# Reading the interface between a minibinder and a DUF6673 protein

The target was a DUF6673 domain-containing protein from Lachnospiraceae.

Target sequence: MVIHGICLDFALYNADKDTKEKYFRELEKMQHLLKNVPHGNEQEKNKYLCDSIKQMFDSIFGEGAGVEVCGEENDLLLHMDAYEQLVNEQIRQQEQYNGIMERLGSMRKRK

Starting binder sequence: EIEAILPRLKAQPPENAVRIALLLIEYIADDDDIEKILKALLEKFKDSDDYPILQFAYLTFKGIRYIKKEKKN

Structure prediction before any mutation:
Amino acid sequence: MVIHGICLDFALYNADKDTKEKYFRELEKMQHLLKNVPHGNEQEKNKYLCDSIKQMFDSIFGEGAGVEVCGEENDLLLHMDAYEQLVNEQIRQQEQYNGIMERLGSMRKRK
Amino acid sequence: EIEAILPRLKAQPPENAVRIALLLIEYIADDDDIEKILKALLEKFKDSDDYPILQFAYLTFKGIRYIKKEKKN
């Protein structure tokens, strides 16, 4: 996939890679990190979110990936847009996989 | 109960409502109830400085919900 002109290897259903396990672990970590958002200062809050998003990209795609995708500055809109694209791509790949499996009838997750 | 919780959250200042909601989500087992809380706060506080935190939380929740559907096996 490509986010902000950066090519990222985000194939959740590639059996030769651990991308899915890394992404699922990092997303659960993001939910935990929300409890530690700083009080009162908008700049501190924005930096915290930006740092969290950079760390997620680094953990999944390698050190420096967060800066490559989101820049060095704490531009909240760039970071949130990158995070939104990543989460939407997860959902798109899961829905695409489920659609293929349903059509083939060989591996379908029942309700 | 979600109907008892929402009026109390909406009556709070935005920063408090967000923090309380994020803590409560850990104790709520029903993902539909979690989504109702997050959507209600996103509507109520869309002009708040804390709106990005709510958007982040909602994106994270959406991703987690899809993970849960697969991690059952």

All structures here were computed rather than measured, so every effect on binding should be read as a prediction.

## The binder's second helix and the ends of its fourth

In the first trial, swapping in L23R left predicted binding about the same. Neither leucine nor arginine at this second-helix position kept a consistent contact with the target, so the new charge apparently had no partner. The starting sequence remained the working design, the best so far and the basis for the next trial.

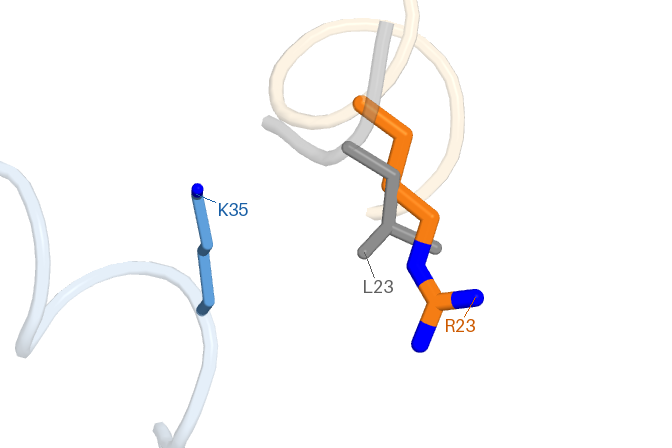
L23R near target Lys35, with the old side chain in gray, the new one in orange and target residues in blue. These views use one predicted model apiece and draw its polar contacts as dashes; the text goes by what most predictions agree on, which may be fewer bonds.

The binder was next altered by E15D. Its predicted grip was essentially unchanged, and the mutation was not kept. Binder Glu15, in the second helix, had formed a hydrogen bond to target His39 and a salt bridge with target Lys45. The shorter aspartate retained only the bridge, suggesting that the bond to the histidine was dispensable.

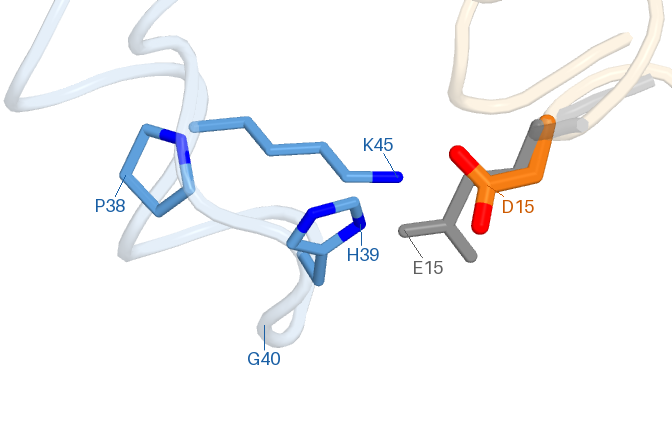
E15D with target Pro38, His39, Gly40 and Lys45.

The L22M+D49V+Y66Q variant was predicted to bind better than the working design, and replaced it. Binder Met22 rested against target Leu34, as leucine had. In a binder loop, Val49 kept contact with target Glu42 while removing the negative charge that aspartate had placed beside it. In the fourth helix, binder Gln66 still touched target Ile91 and Gln94 but lacked tyrosine's hydrogen bonds to target Gln94 and Glu95. The salt bridge from binder Lys71 to target Glu28 also disappeared. Relief of charge repulsion plausibly outweighed these losses, although no single mutation could be credited.

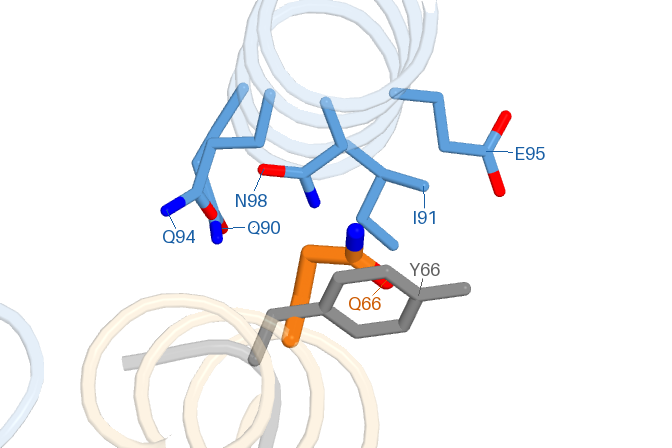
Y66Q with target Gln90, Ile91, Gln94, Glu95 and Asn98.

K71F probably left binding about as tight, according to the model, and was set aside. Binder Lys71, at the far end of the fourth helix, had only grazed target Glu28. Phenylalanine reached target Phe24, but binder Glu70 stopped packing against target Tyr13, so the gain and loss may have cancelled.

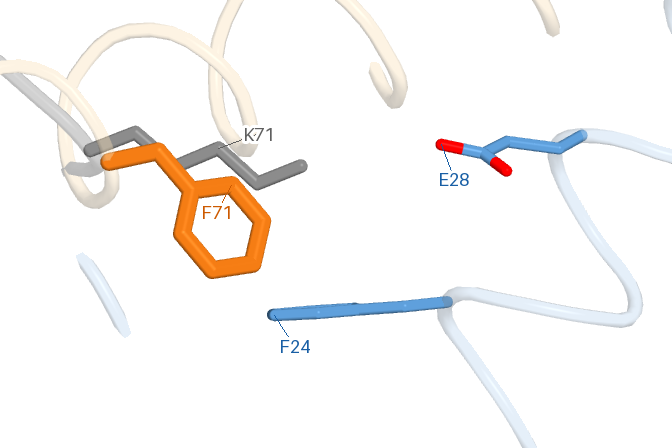
K71F with target Phe24 and Glu28.

## The middle of the fourth helix

When F56R+A57Y+E70D was modeled, the complex was greatly destabilized, and the working design stood. Binder Phe56 had sat among target Met30, Leu34, Leu49, Ile53, Met80 and Tyr83. Arginine brought a charge into this largely nonpolar pocket, although it found hydrogen bonds to target Ser52 and the backbone of target Leu49. Binder Tyr57 touched target Leu34, as alanine had. Shortening binder Glu70 to aspartate traded its salt bridge with target Lys20 for a hydrogen bond to target Asn98, and binder Glu15 lost its contacts too. Burying a charge means stripping away its water, which made Arg56 a likely contributor, but this trial did not isolate it.

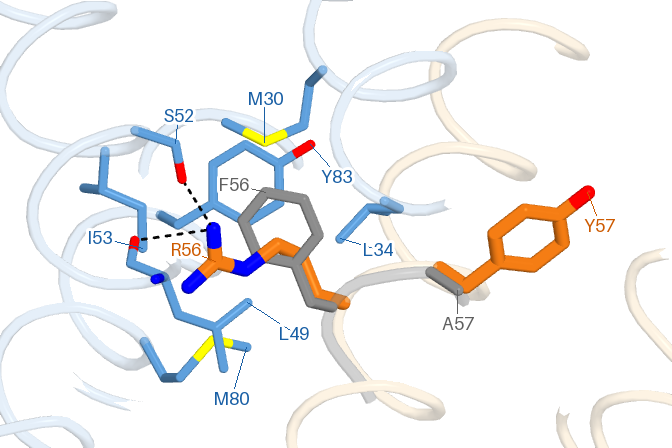
F56R+A57Y with target Met30, Leu34, Leu49, Ser52, Ile53, Met80 and Tyr83.

Swapping in F56I gave a stronger predicted binder, which became the working design. Isoleucine kept the ring's partners except for target Ile53. Nearby, binder Pro52 and Gln55 gained contact with target Met80, and the binder's own Ile53 moved from target Lys45 to Leu49, while binder Ala57 left target Leu34. A smaller side chain that was still hydrophobic may have let this stretch of helix settle more comfortably.

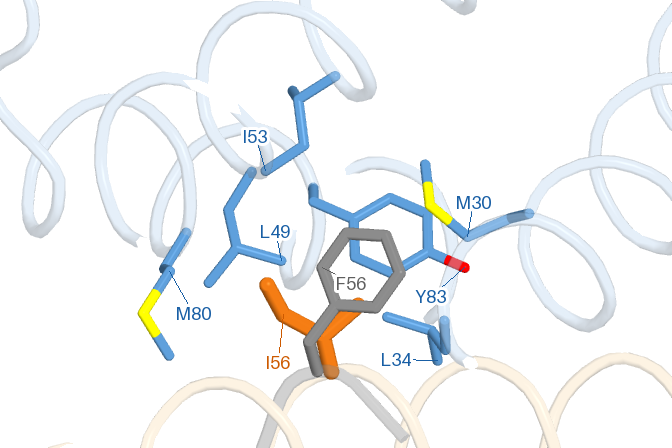
F56I with target Met30, Leu34, Leu49, Ile53, Met80 and Tyr83.

## Along the target from Phe24 to Lys45

The binder was then altered by E15M. Its predicted grip loosened, so glutamate stayed. Methionine lay against target Val37 but gave up the hydrogen bond to target His39 and the salt bridge with target Lys45. Binder Arg19 also lost hold of that histidine. Since aspartate had been tolerated, the missing polar link to the lysine was a reasonable explanation.

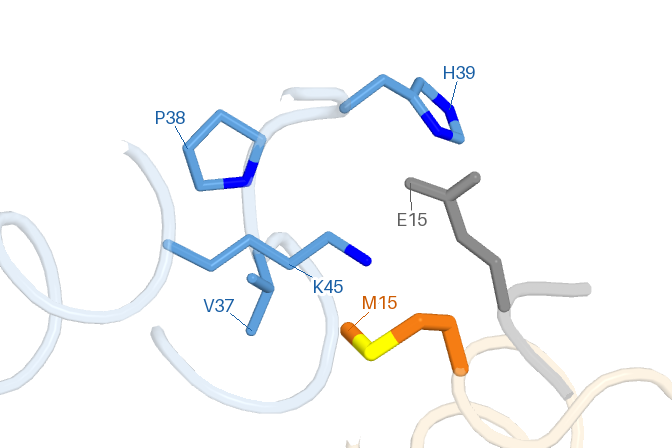
E15M with target Val37, Pro38, His39 and Lys45.

The I53L+I64R+I67S variant was a worse predicted binder than the working design and was dropped. Binder Leu53 kept target Val37 but exchanged target Leu49 for Leu34. Binder Arg64 retained contact with target Leu27 and Gln31 and added a salt bridge with target Glu28, while binder Ser67 still touched target Phe24. Replacing isoleucines with polar residues may have cost more nonpolar surface than the bridge repaid, though the separate effects were unknown.

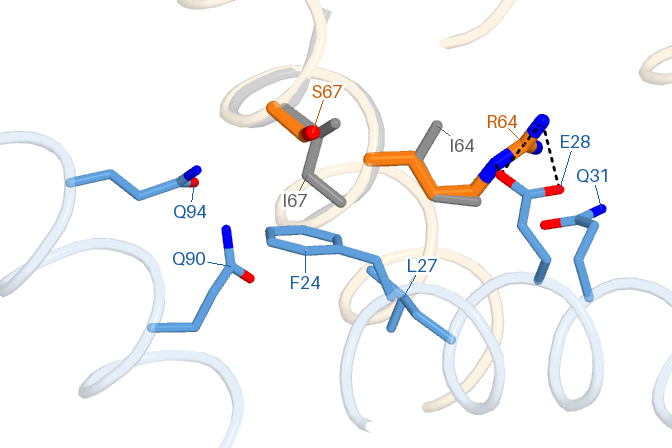
I64R+I67S with target Phe24, Leu27, Glu28, Gln31, Gln90 and Gln94.

M22G probably tightened binding, as modeled, and entered the working design. Binder Met22 had leaned on target Leu34 and Lys35, which glycine hardly reached. However, binder Val18 now met target Leu34 and Val37, and binder Arg19 met target Lys35. Some packing was lost, including that of binder Ile56 against target Met30 and Leu34. Glycine usually costs a helix stability, but here removing the side chain may have allowed its neighbors to approach the target.

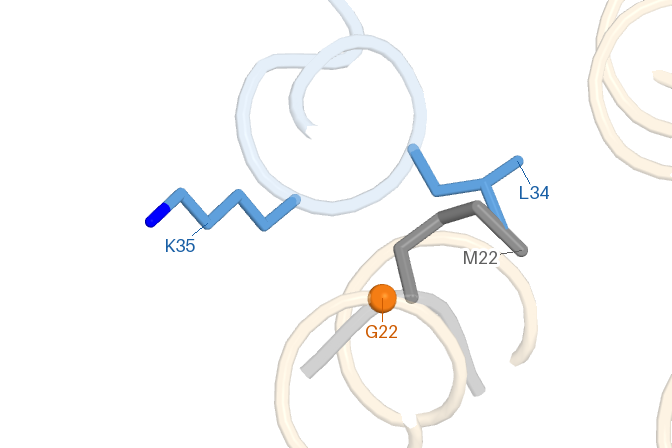
M22G with target Leu34 and Lys35.

When L23I was modeled, the complex was about as stable as before, and leucine was retained. Binder Leu23 by now rested against target Lys35, whereas isoleucine only brushed it. Together with the earlier arginine result, this suggested that the position contributed little.

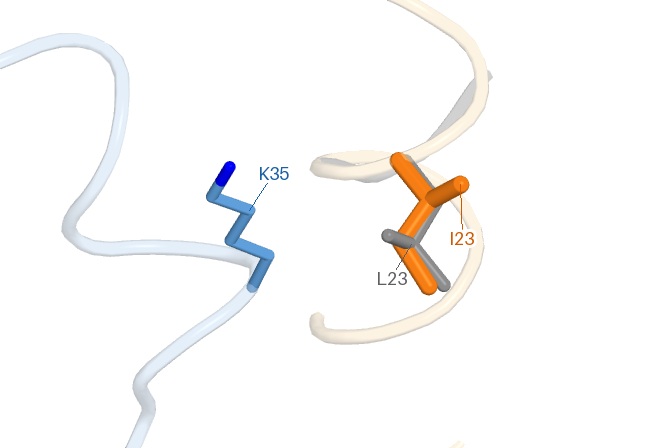
L23I with target Lys35.

Swapping in I64Q produced a roughly equal predicted binder and was not carried forward. Binder Ile64 had packed against target Leu27 and Gln31. Glutamine kept the leucine contact and made hydrogen bonds to target Glu28 and Gln31, while binder Val49 lost touch with target Lys45. Interface hydrogen bonds often just replace bonds to water, which might explain the lack of gain.

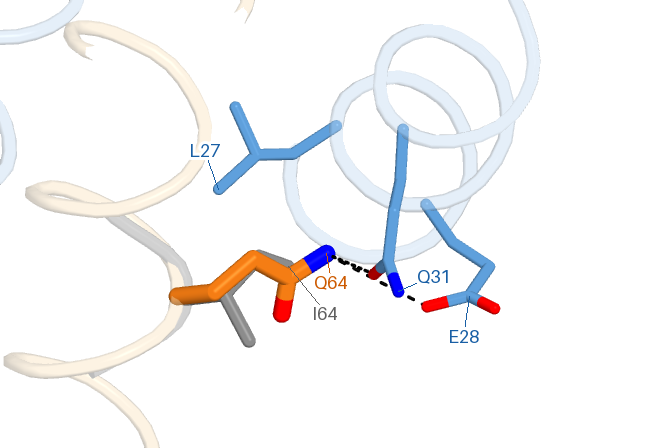
I64Q with target Leu27, Glu28 and Gln31.

## The central pocket and its polar flanks

The binder was altered by E15I+I56D+I64A. Its predicted grip loosened greatly, and the variant was discarded. The model could not place it reliably on the target, so its new contacts were unknown. Previously, binder Glu15 had bonded to target His39 and Lys45, binder Ile56 had nestled against target Leu49, Met80 and Tyr83, and binder Ile64 had touched target Leu27 and Gln31. A charge facing the pocket and the loss of a polar link were both plausible causes, and the smaller alanine could have contributed.

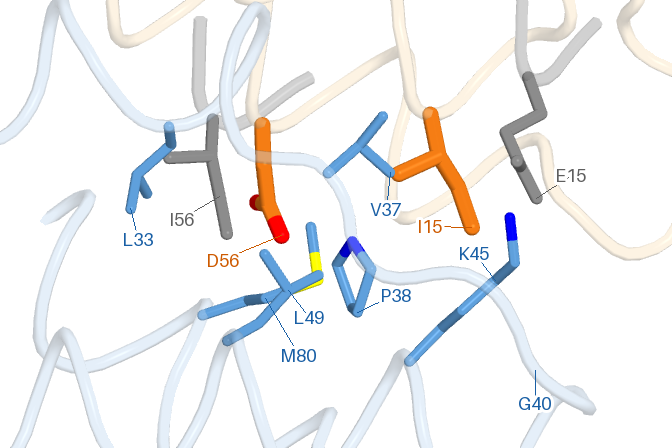
E15I+I56D, laid onto the working design's pose, with target Leu33, Val37, Lys45, Leu49 and Met80.

The E26L variant was predicted to bind about as well as the working design, which stayed unchanged. Binder Glu26, in the second helix, had made a hydrogen bond to target His32 and a salt bridge with target Lys35. Leucine instead lay against both residues and target Gln31. Nonpolar packing apparently made up for the lost polar bonds.

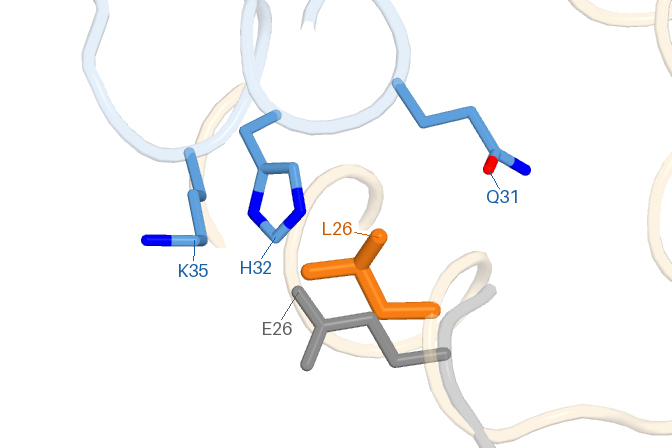
E26L with target Gln31, His32 and Lys35.

L54E+L59D+E70L probably left binding far weaker, by prediction, and was rejected. No trustworthy bound arrangement emerged, leaving only the old contacts to interpret. Binder Leu54 had scarcely reached target Leu34, while binder Leu59 had packed against target Tyr83 and Glu84. Binder Glu70 had bonded to target Tyr13, Gln94 and Lys20. An aspartate at binder position 59 could have repelled target Glu84, and a charge at 54 could have disturbed the binder's own fold, but neither idea was tested alone.

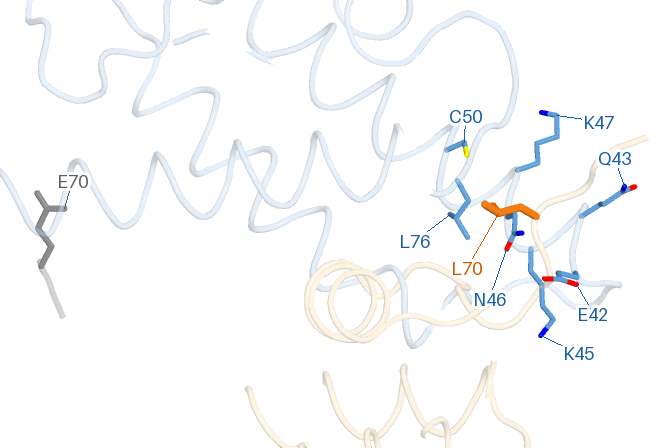
E70L, laid onto the working design's pose, with target Glu42, Gln43, Lys45, Asn46, Lys47, Cys50 and Leu76.

When E15T was modeled, the stability of the complex hardly changed, and glutamate remained. Threonine still touched target His39, without the hydrogen bond, and replaced the salt bridge to target Lys45 with a hydrogen bond. Glutamate, aspartate and threonine all engaged that lysine, whereas methionine had not. The position therefore seemed to need a polar partner for the lysine, though not necessarily a charged one.

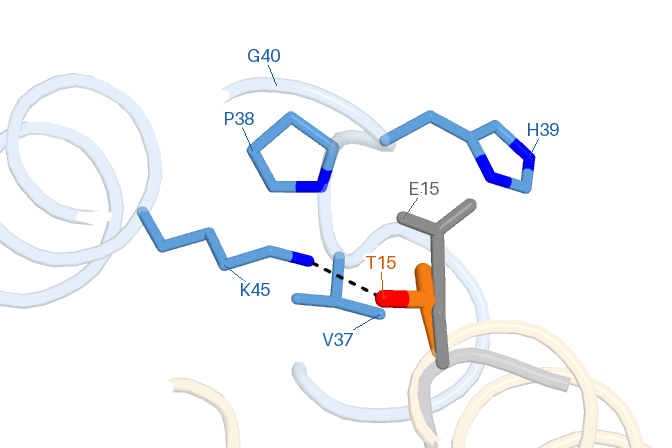
E15T with target Val37, Pro38, His39, Gly40 and Lys45.

Swapping in I56R gave a much weaker predicted binder, so isoleucine was kept. Binder Ile56 had fitted against target Leu49, Met80 and Tyr83, but the arginine variant's placement was too uncertain to read contacts from. This time the mutation stood alone. Because bulky phenylalanine had been accommodated in earlier designs, charge seemed a likelier problem than size alone.

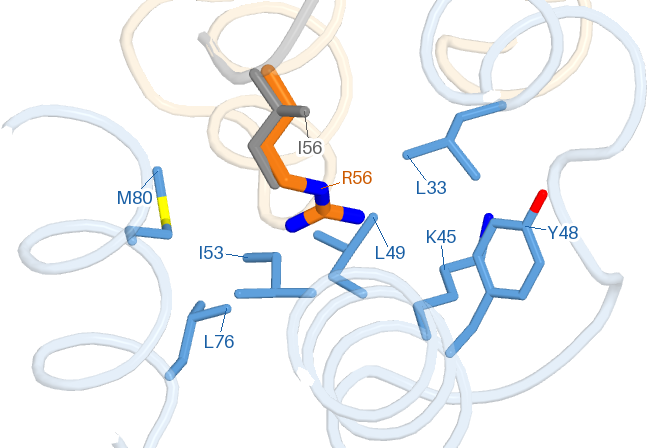
I56R, laid onto the working design's pose, with target Leu33, Tyr48, Leu49, Ile53, Leu76 and Met80.

## Around target Gln94

The binder was altered by K39E+I53A+E70N. Its predicted grip stayed about the same, and the mutations were not adopted. Binder position 39, in the third helix, had no lasting target contact with either side chain. Binder Ile53 had touched target Leu33, Leu34, Val37 and Leu49, of which alanine kept only Leu49. Binder Asn70 gave up target Tyr13 and Lys20 and made hydrogen bonds to target Asn98 and the backbone of target Gln94. The contacts did not explain why so much lost packing was tolerated.

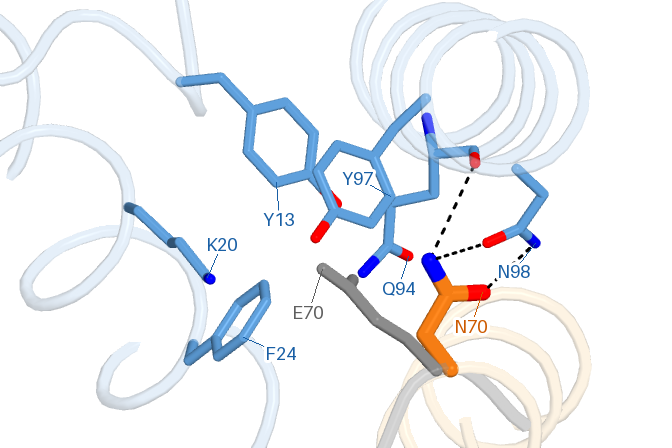
E70N with target Tyr13, Lys20, Phe24, Gln94, Tyr97 and Asn98.

The Q66E variant roughly matched the working design in predicted binding and was not kept. Like glutamine, binder Glu66 lay against target Ile91 and Gln94, but it put a negative charge near target Glu95. Water may have screened the repulsion near this end of the helix.

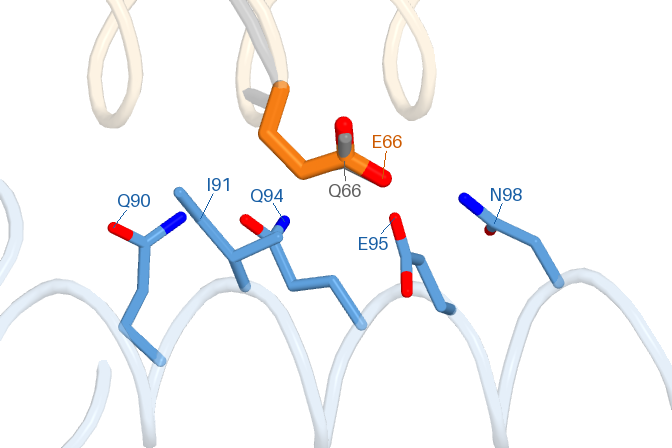
Q66E with target Gln90, Ile91, Gln94, Glu95 and Asn98.

## The interface as a whole

The best design carried L22G+D49V+F56I+Y66Q relative to the start. It was predicted to bind far better than the starting binder, with a confidently modeled interface.

Final binder sequence: EIEAILPRLKAQPPENAVRIAGLLIEYIADDDDIEKILKALLEKFKDSVDYPILQIAYLTFKGIRQIKKEKKN

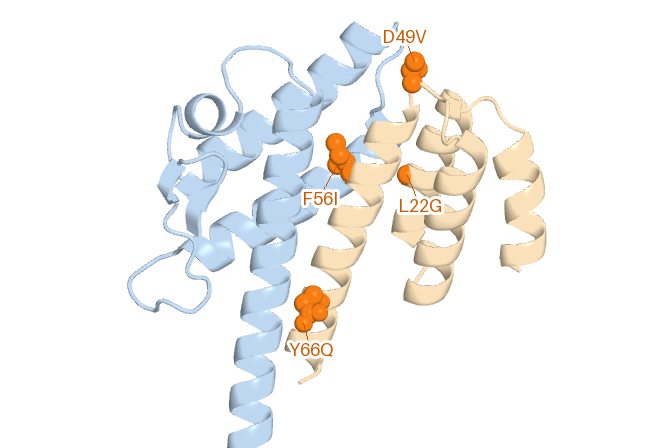
The final complex, with the target in pale blue, the binder in pale orange and side chains that differ from the start as orange spheres.

The predictions favored a binder whose fourth helix presented a largely nonpolar face to the target. Binder position 56 gave the clearest lesson: a compact hydrophobic isoleucine against target Leu49, Met80 and Tyr83 did better than phenylalanine. Binder Pro52, Ile53, Leu59, Thr60, Ile64 and Ile67 extended that face, although their individual importance was less certain, and position 64 accepted glutamine.

On the binder's second helix, the predictions favored glycine over methionine at 22, opposite target Leu34 and Lys35, and a polar side chain at 15 able to bond with target Lys45. Neutral valine at binder position 49, beside target Glu42, and glutamine at 66 were supported only as part of a combined change. Binder positions 23, 26 and 71 tolerated the replacements tried, without benefit.

The changes to avoid, by prediction, were a charge at binder position 56, a nonpolar residue at 15 and, less certainly, several polar replacements at once among the fourth helix's hydrophobic residues.